# A nanobody against a Leptotrichiaceae heavy metal transporter

The site on this heavy metal transporter from Leptotrichiaceae posed a mixed chemical problem. Acidic side chains lay among nonpolar ones, across helices and adjoining loops, so a binder had to cover hydrophobic surface without leaving nearby charges and backbone groups short of partners.

Target sequence, possibly a single domain of the protein: MKKIVGIEGMSCSHCAKKVEDAFYELPETENVKVNLDDKNAEIEFSSDIDDKIISDLIKSAGYTVTCIKNA

Starting nanobody (VHH): QVQLQESGGGLVQAGDSLRLSCAASGRNFSELAMGWFRQAPGKEREFVAASGLITRYADSVKGRFTISRNNAKNTVYLQMNSLKPEDTAVYYCVALVRLYGPGGGTYGKEDYWGQGTQVTVSS

In silico complex, binder last:
């Protein structure tokens, strides 16, 4: 299952690493790709995960979720 | 490698409390995301709680279970209050270890699991 998460506040490769680290704290996360230019991340999950969990996770990492789309 | 040992399971009556402990050995426990899963007979293993950047609970245990950790003792805890017969299961501790690539970016994770501790709640 793939989701595309819009993320505001990522300015550099350091920010990308923090977002990657955050997503890999979830047992459901199989793969993460952060796209700095597109201001989003693409995540593959092993099972469905509540979008609120994603929003809370990214807020705790220091960034803002702008949208979550199922791909 | 990380090794996990659960303890604190047992037989209790509905409404009772139990506290599970999971002692981790190996390395770098302040960097681990840790949590609990459970498996009831004839059912698939299900998520219970996790402690890390955020704290998560399964809907079925919210308000009754609390996850906490003591990094100095390399231990994560699950406080289980108001236990119900439906909570009967083997409870497994899990630790997630990030895998880093040559540039330092995170490309994956490995899951480490304990052997499990039985919790039985009689009505």
């Amino acid at each position: 299952m793939k989701k595309i998460v819009g993320i505001e506040g990522m300015s550099c490769s350091h920010c990308a690493k923090k977002v990657e680290d955050a997503f890999y704290e979830l047992p459901e996360t199989e793969n993460v790709k952060v796209n700095l230019d597109d201001k989003n991340a693409e995540i593959e999950f092993s099972s469905d995960i509540d979008d609120k969990i994603i929003s809370d996770l990214i807020k705790s990492a220091g960034y803002t979720v702008t949208c979550i789309k199922n791909a | 490698q990380v090794q996990l040992q659960e303890s604190g399971g047992g037989l209790v009556q509905a409404g009772d409390s139990l506290r599970l402990s999971c002692a981790a050995s190996g390395r770098n426990f302040s960097e681990l995301a840790m949590g609990w899963f459970r498996q009831a007979p004839g059912k698939e293993r299900e998520f219970v709680a996790a402690s890390g950047l955020i704290t998560r609970y399964a809907d079925s245990v919210k308000g009754r279970f609390t996850i906490s950790r003591n990094n100095a003792k390399n231990t994560v805890y699950l406080q289980m209050n108001s236990l119900k017969p439906e909570d009967t299961a083997v409870y497994y501790c899990v630790a997630l270890v990030r895998l880093y690539g040559p540039g330092g970016g995170t490309y994956g994770k490995e899951d480490y699991w304990g052997q499990g501790t039985q919790v039985t709640v009689s009505s």

All structures and binding effects described here were computed, and none was measured. Residues are numbered sequentially along each chain, without an antibody numbering scheme. Each candidate carried replacements in the binder and was compared with the reference, meaning the best design up to that point.

## CDR2 and the middle of CDR3

The first candidate combined L53F in CDR2 with T106P in CDR3. Leu53 had packed against target Ala22, Leu57, Ser60 and Ala61 and made a backbone hydrogen bond to Glu25. Thr106 had hydrogen-bonded to target Glu20 and Asp21 and rested on Tyr24. With both replacements present, predicted binding appeared diminished. No reliable pose emerged, and the loss could not be assigned to either the bulkier ring or the proline.

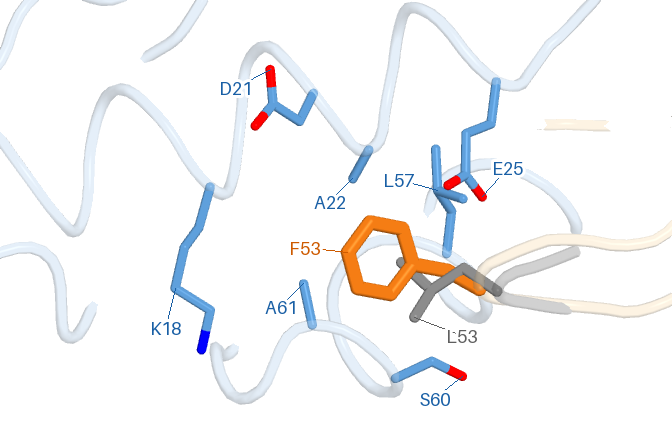
L53F near target Ala22, Glu25, Leu57, Ser60 and Ala61, with the old side chain gray, the new one orange and target residues blue. Throughout, dashed lines are the polar contacts of just the one model drawn; the text goes by what most predictions agree on, which may be fewer bonds.

T106S altered the same threonine, which lay against target Glu20, Asp21 and Tyr24. The predicted outcome was essentially no change, and the reference stayed. Serine kept both hydrogen bonds and the Tyr24 contact and also packed on Glu20, suggesting that the threonine methyl group was dispensable.

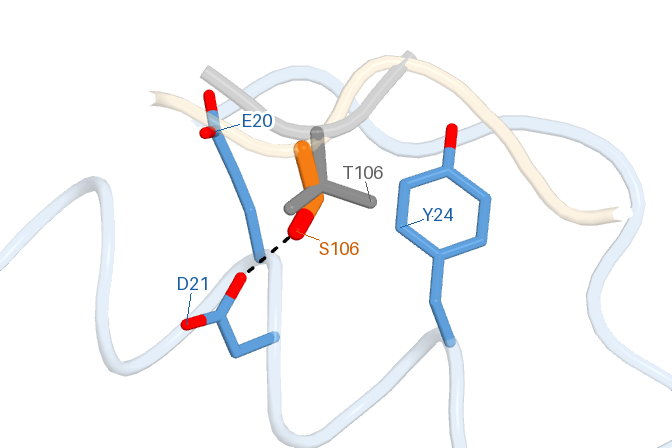
T106S beside target Glu20, Asp21 and Tyr24.

R56I in CDR2 came together with G103D in CDR3. Arg56 had formed a salt bridge with target Glu28 and packed on Leu26 and Ile53, while Gly103 had no consistent contact. The pair was predicted to be strongly destabilizing for binding, and the pose was uncertain. Removing a positive charge and adding a negative one may both have been costly near an acidic surface.

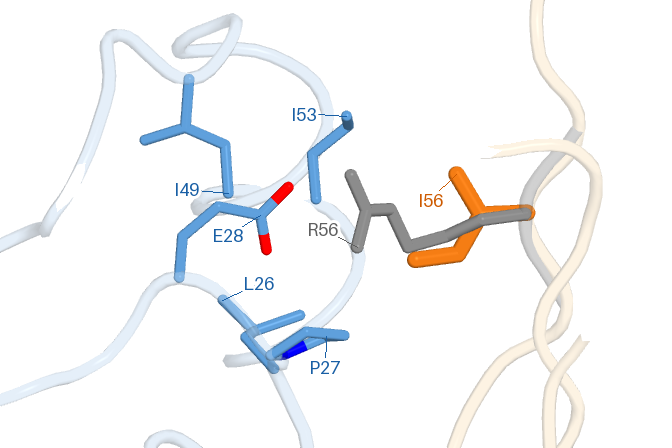
R56I near target Leu26, Glu28 and Ile53, with the variant overlaid on the earlier design's pose.

L53F was next paired with R56M, changing both the leucine on the target's Ala22 and Leu57 patch and the arginine at its Glu28. Modelled binding appeared weaker, with no dependable placement. Methionine could offer a long nonpolar chain but no salt bridge, although its effect was not separable from that of the phenylalanine.

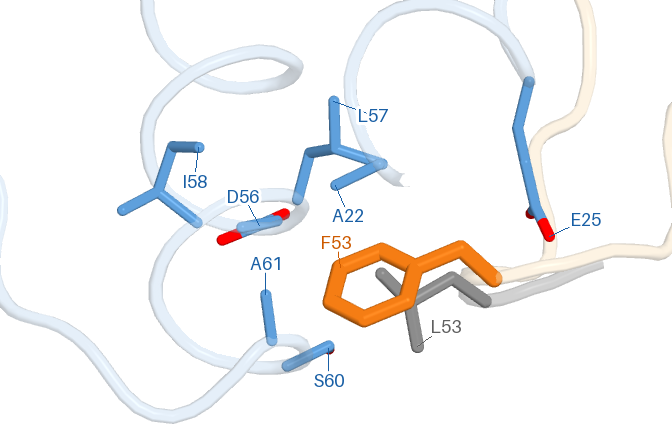
L53F near target Ala22, Glu25, Leu57 and Ser60, with the variant overlaid on the earlier design's pose.

Another candidate joined L53G with G104F in CDR3. Leu53 had covered that same patch, whereas Gly104 had only grazed target Lys17. The computed result was a decline in binding, and the complex could not be placed with confidence. Glycine presumably gave up the leucine's packing, but the new ring may also have contributed.

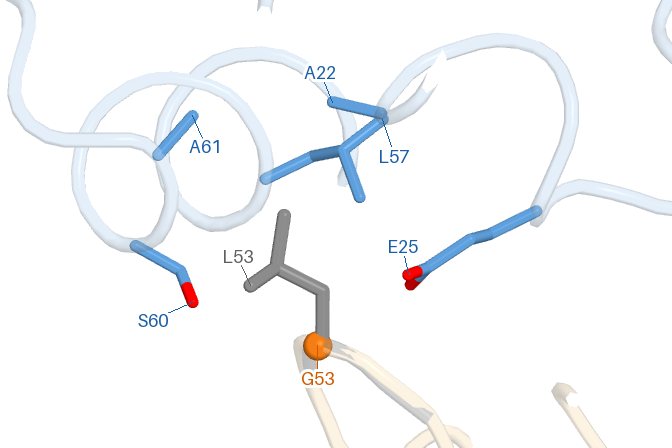
L53G near target Ala22, Glu25, Leu57, Ser60 and Ala61.

## CDR3 around the target's Tyr24

Y107R replaced a tyrosine that had made a backbone hydrogen bond to target Tyr24. It was predicted to stabilize binding and was carried into the reference. Arg107 only brushed target Tyr24 and Asn31, so direct contacts did not explain the gain. Added positive charge near an acidic site was one possible cause.

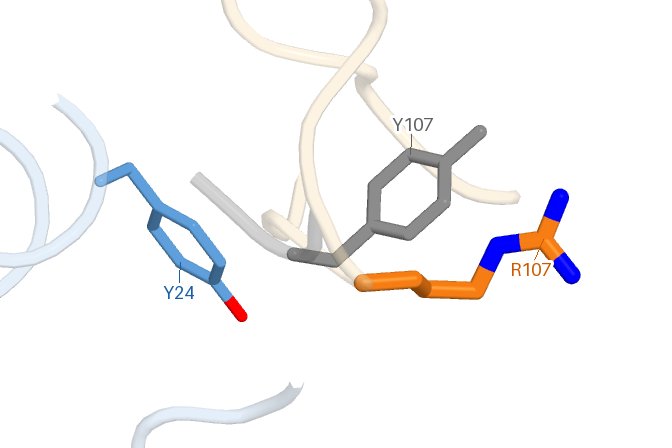
Y107R beside target Tyr24.

K109R changed a lysine that had packed on target Tyr24 and Pro27 and hydrogen-bonded to the backbone of Leu26 and Pro27. In its presence, predicted binding appeared enhanced, and this candidate became the reference. Arg109 kept those contacts and added hydrogen bonds to the backbone of target Tyr24 and Thr29, while binder Tyr100 gained packing on target Asp21. The broad guanidinium group, with several hydrogen-bond donors, probably reached more backbone carbonyls than a single amine could.

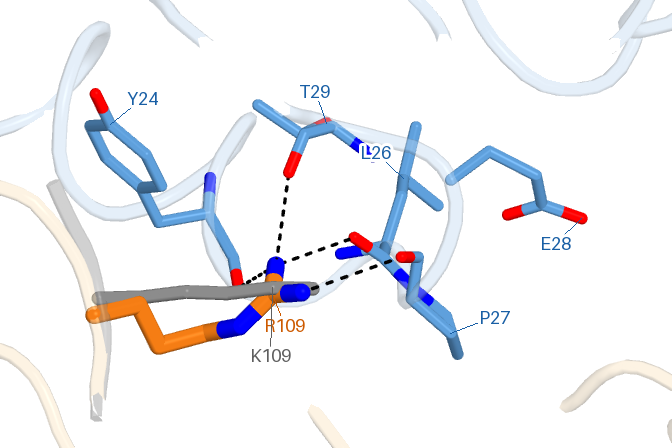
K109R among target Tyr24, Leu26, Pro27, Glu28 and Thr29.

R109W put tryptophan in place of that arginine and its bonds to the target backbone. A steep decline in binding was predicted. Trp109 retained only packing on target Tyr24. Binder Leu96, Arg98 and Tyr100 also lost contacts with target Pro27, Tyr24 and Asp21, respectively. A large ring apparently could not stand in for the hydrogen-bond network.

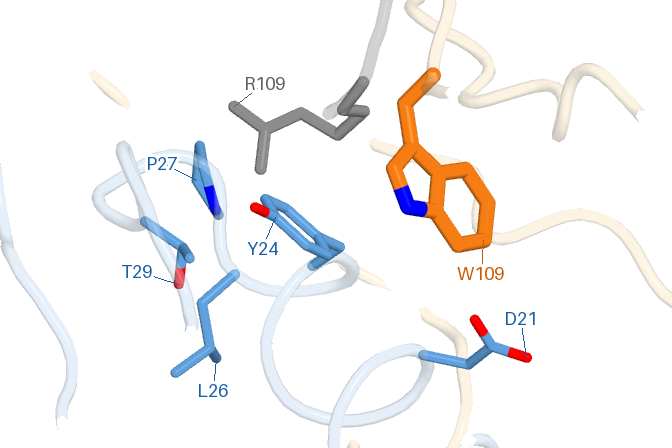
R109W near target Tyr24, Leu26, Pro27 and Thr29.

R98K shortened an arginine that had formed a salt bridge with target Asp21 and packed on Asp21 and Tyr24. The prediction classed it as destabilizing for binding. Lys98 still touched Asp21, but its salt bridge went to target Glu25, and it left Tyr24. Binder Tyr100 lost both its hydrogen bond and its packing with Asp21. Positive charge alone seemed insufficient, perhaps because arginine also helped arrange the neighboring loop.

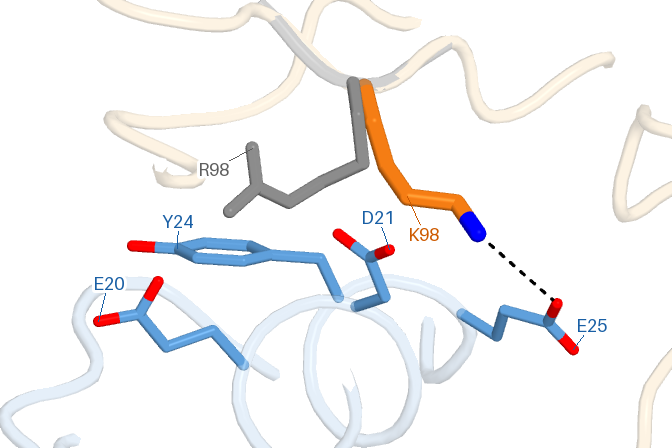
R98K among target Glu20, Asp21, Tyr24 and Glu25.

R98L was combined with the reversion R107Y. Arg98 had been paired with target Asp21, and Arg107 had held no lasting contact. With these two, modelled binding appeared reduced. Leu98 packed on target Asp21 and Tyr24 without a salt bridge, Tyr107 regained its backbone bond to Tyr24, and binder Tyr100 again lost hold of Asp21. Either replacement could have been responsible, since the reversion undid an earlier gain.

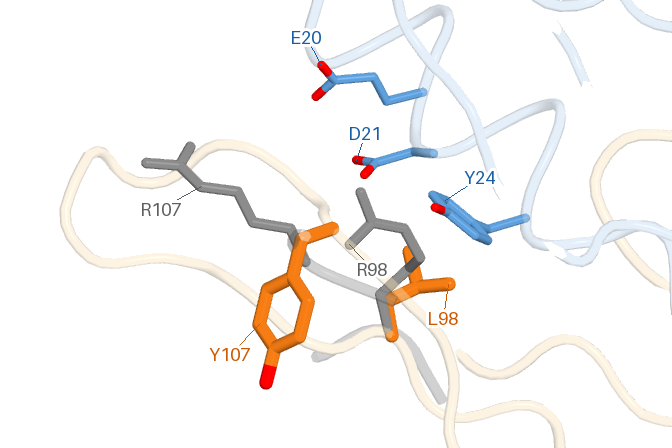
R98L and R107Y near target Glu20, Asp21 and Tyr24.

## CDR1 and the glycine-rich stretch of CDR3

A33L enlarged a CDR1 alanine that had packed against target Glu25. The computed outcome was a large drop in binding, and no trustworthy pose was found. The simplest inference was that leucine crowded a close contact and pressed nonpolar bulk against a carboxylate.

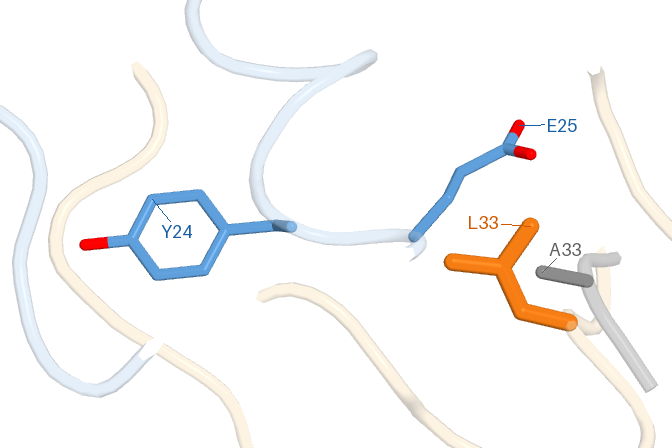
A33L beside target Tyr24 and Glu25.

G105Y was introduced along with T106S. Gly105 had made no regular contact, and in this reference Thr106 only skimmed target Glu20 and Tyr24. The pair was predicted to be stabilizing for binding, and both were carried forward. Tyr105 found no steady partner and Ser106 remained marginal, while binder Leu53 and Tyr100 lost packing on target Ala61 and Asp21, respectively. The contacts therefore offered no explanation. T106S had been neutral in an earlier background, but G105Y was not tested alone, so neither could be credited.

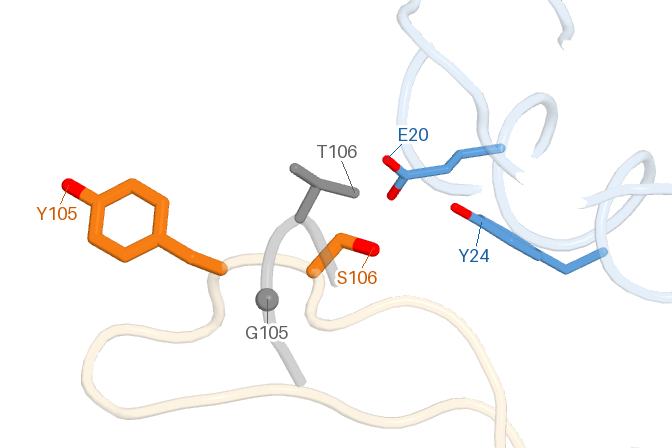
G105Y and T106S near target Glu20 and Tyr24, with the old binder overlaid on the new pose.

## The CDR2 contact surface

L53F was then made by itself. Leu53 had packed on target Ala22, Glu25, Leu57 and Ser60, with backbone hydrogen bonds to Glu25 and Ser60. Predicted binding appeared greatly diminished. Phe53 kept the other contacts but lost those with Ser60, and neighboring binder Ile54 came away from target Asp56. The rigid ring probably fitted this patch less well than the branched leucine and displaced the loop.

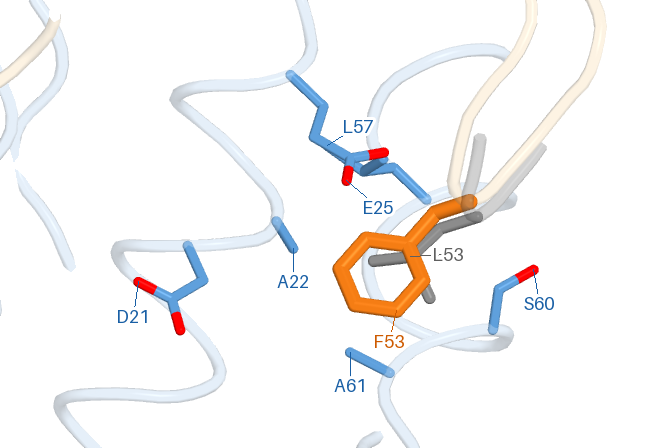
L53F among target Ala22, Glu25, Leu57, Ser60 and Ala61.

R56K exchanged the arginine that had bridged to target Glu28 and lain against Leu26 and Ile53. The modelled outcome was a sharp decline in binding. Lys56 preserved the salt bridge and the Ile53 contact but no longer reached Leu26. This suggested that arginine's length and flat end group mattered in addition to its charge.

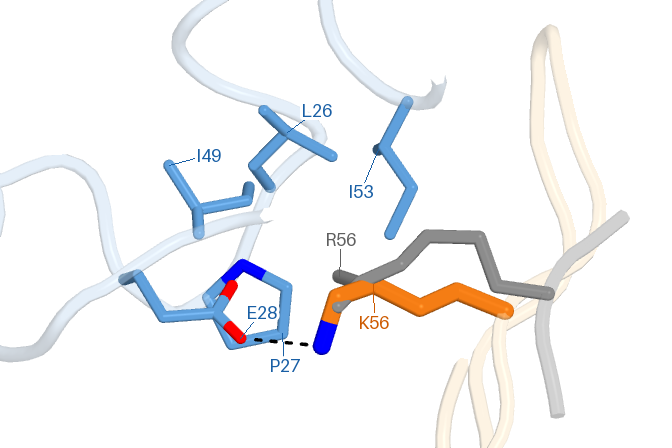
R56K near target Leu26, Glu28 and Ile53.

## Side chains facing the acidic helix and its adjoining loop

R56M and R98K were applied together. Arg56 had been paired with target Glu28, and Arg98 by now bridged both Glu20 and Asp21 while packing on Tyr24. The combination was computed to be severely destabilizing for binding. Its pose was too uncertain to interpret, but the result agreed with the single lysine replacements at both positions.

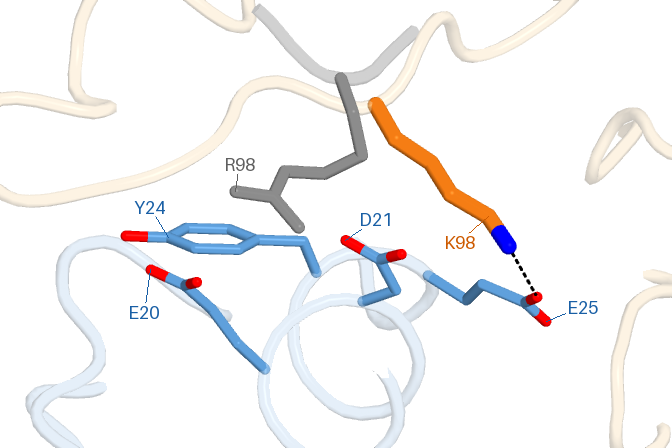
R98K near target Glu20, Asp21, Tyr24 and Glu25.

R109Y replaced the arginine bonded to the backbone of target Tyr24, Leu26, Pro27 and Thr29. With tyrosine there, predicted binding appeared much weaker. Like tryptophan, it only packed on Tyr24. Binder Leu96 lost target Pro27, Arg98 lost its Glu20 salt bridge, and Tyr100 lost a hydrogen bond to Lys17. The matching behavior of the two aromatics suggested that Arg109 anchored much of CDR3.

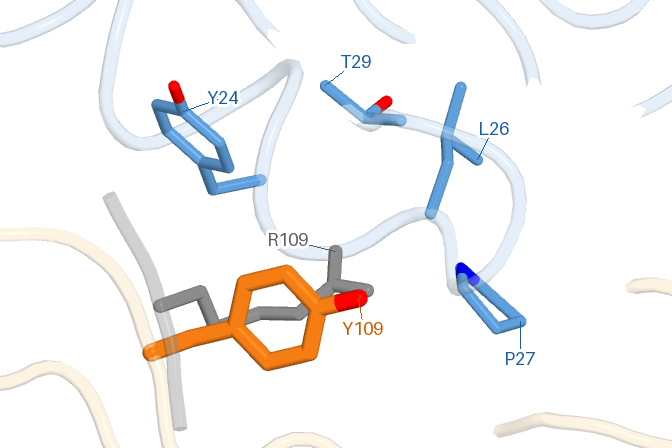
R109Y near target Tyr24, Leu26, Pro27 and Thr29.

G108L added a side chain to a glycine that had lightly touched target Tyr24. A decline in binding was predicted. Leu108 made no persistent contact, leaving the cause unclear, though the loop may have needed glycine's backbone freedom.

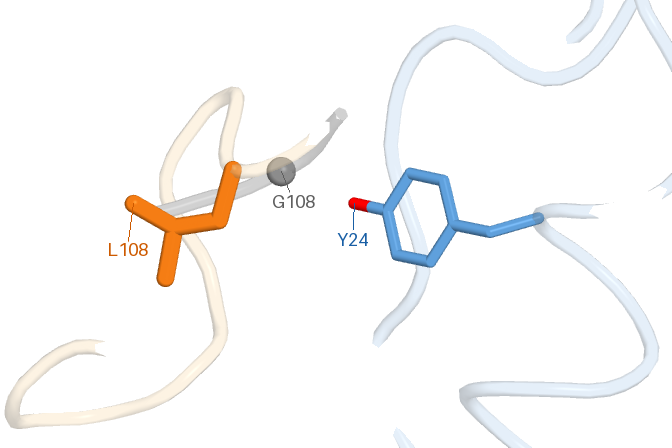
G108L beside target Tyr24.

## What the predictions favored

The best design overall carried G105Y, T106S, Y107R and K109R. Its predicted binding was far better than that of the starting nanobody, and its modelled interface was moderately confident.

Final sequence: QVQLQESGGGLVQAGDSLRLSCAASGRNFSELAMGWFRQAPGKEREFVAASGLITRYADSVKGRFTISRNNAKNTVYLQMNSLKPEDTAVYYCVALVRLYGPGGYSRGREDYWGQGTQVTVSS

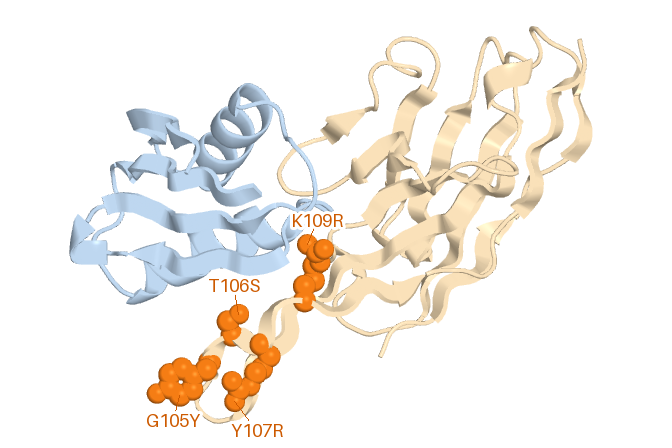
The final complex, with the target pale blue, the binder pale orange and side chains that differ from the start shown as orange spheres.

The predictions favored arginine at three binder positions: Arg56 against target Glu28, Leu26 and Ile53, Arg98 against Glu20, Asp21 and Tyr24, and Arg109 along the backbone from Tyr24 to Thr29. Lysine was the poorer choice at each, and aromatics at 109 were strongly disfavored.

Elsewhere the preference was for closely fitting side chains, with leucine at binder position 53 on the target's Ala22 and Leu57 patch, a small residue at 33 against Glu25, and glycine at 108. Enlarging any of these lowered predicted binding. Binder Phe37, Phe47 and Leu96 covered target Pro27, Ile54 packed on Asp56 and Leu57, and Tyr100 hydrogen-bonded to Lys17 and Asp21, although none of these was varied. Positions 105 to 107 accepted change, and the favored Tyr105, Ser106 and Arg107 had little direct contact with the target.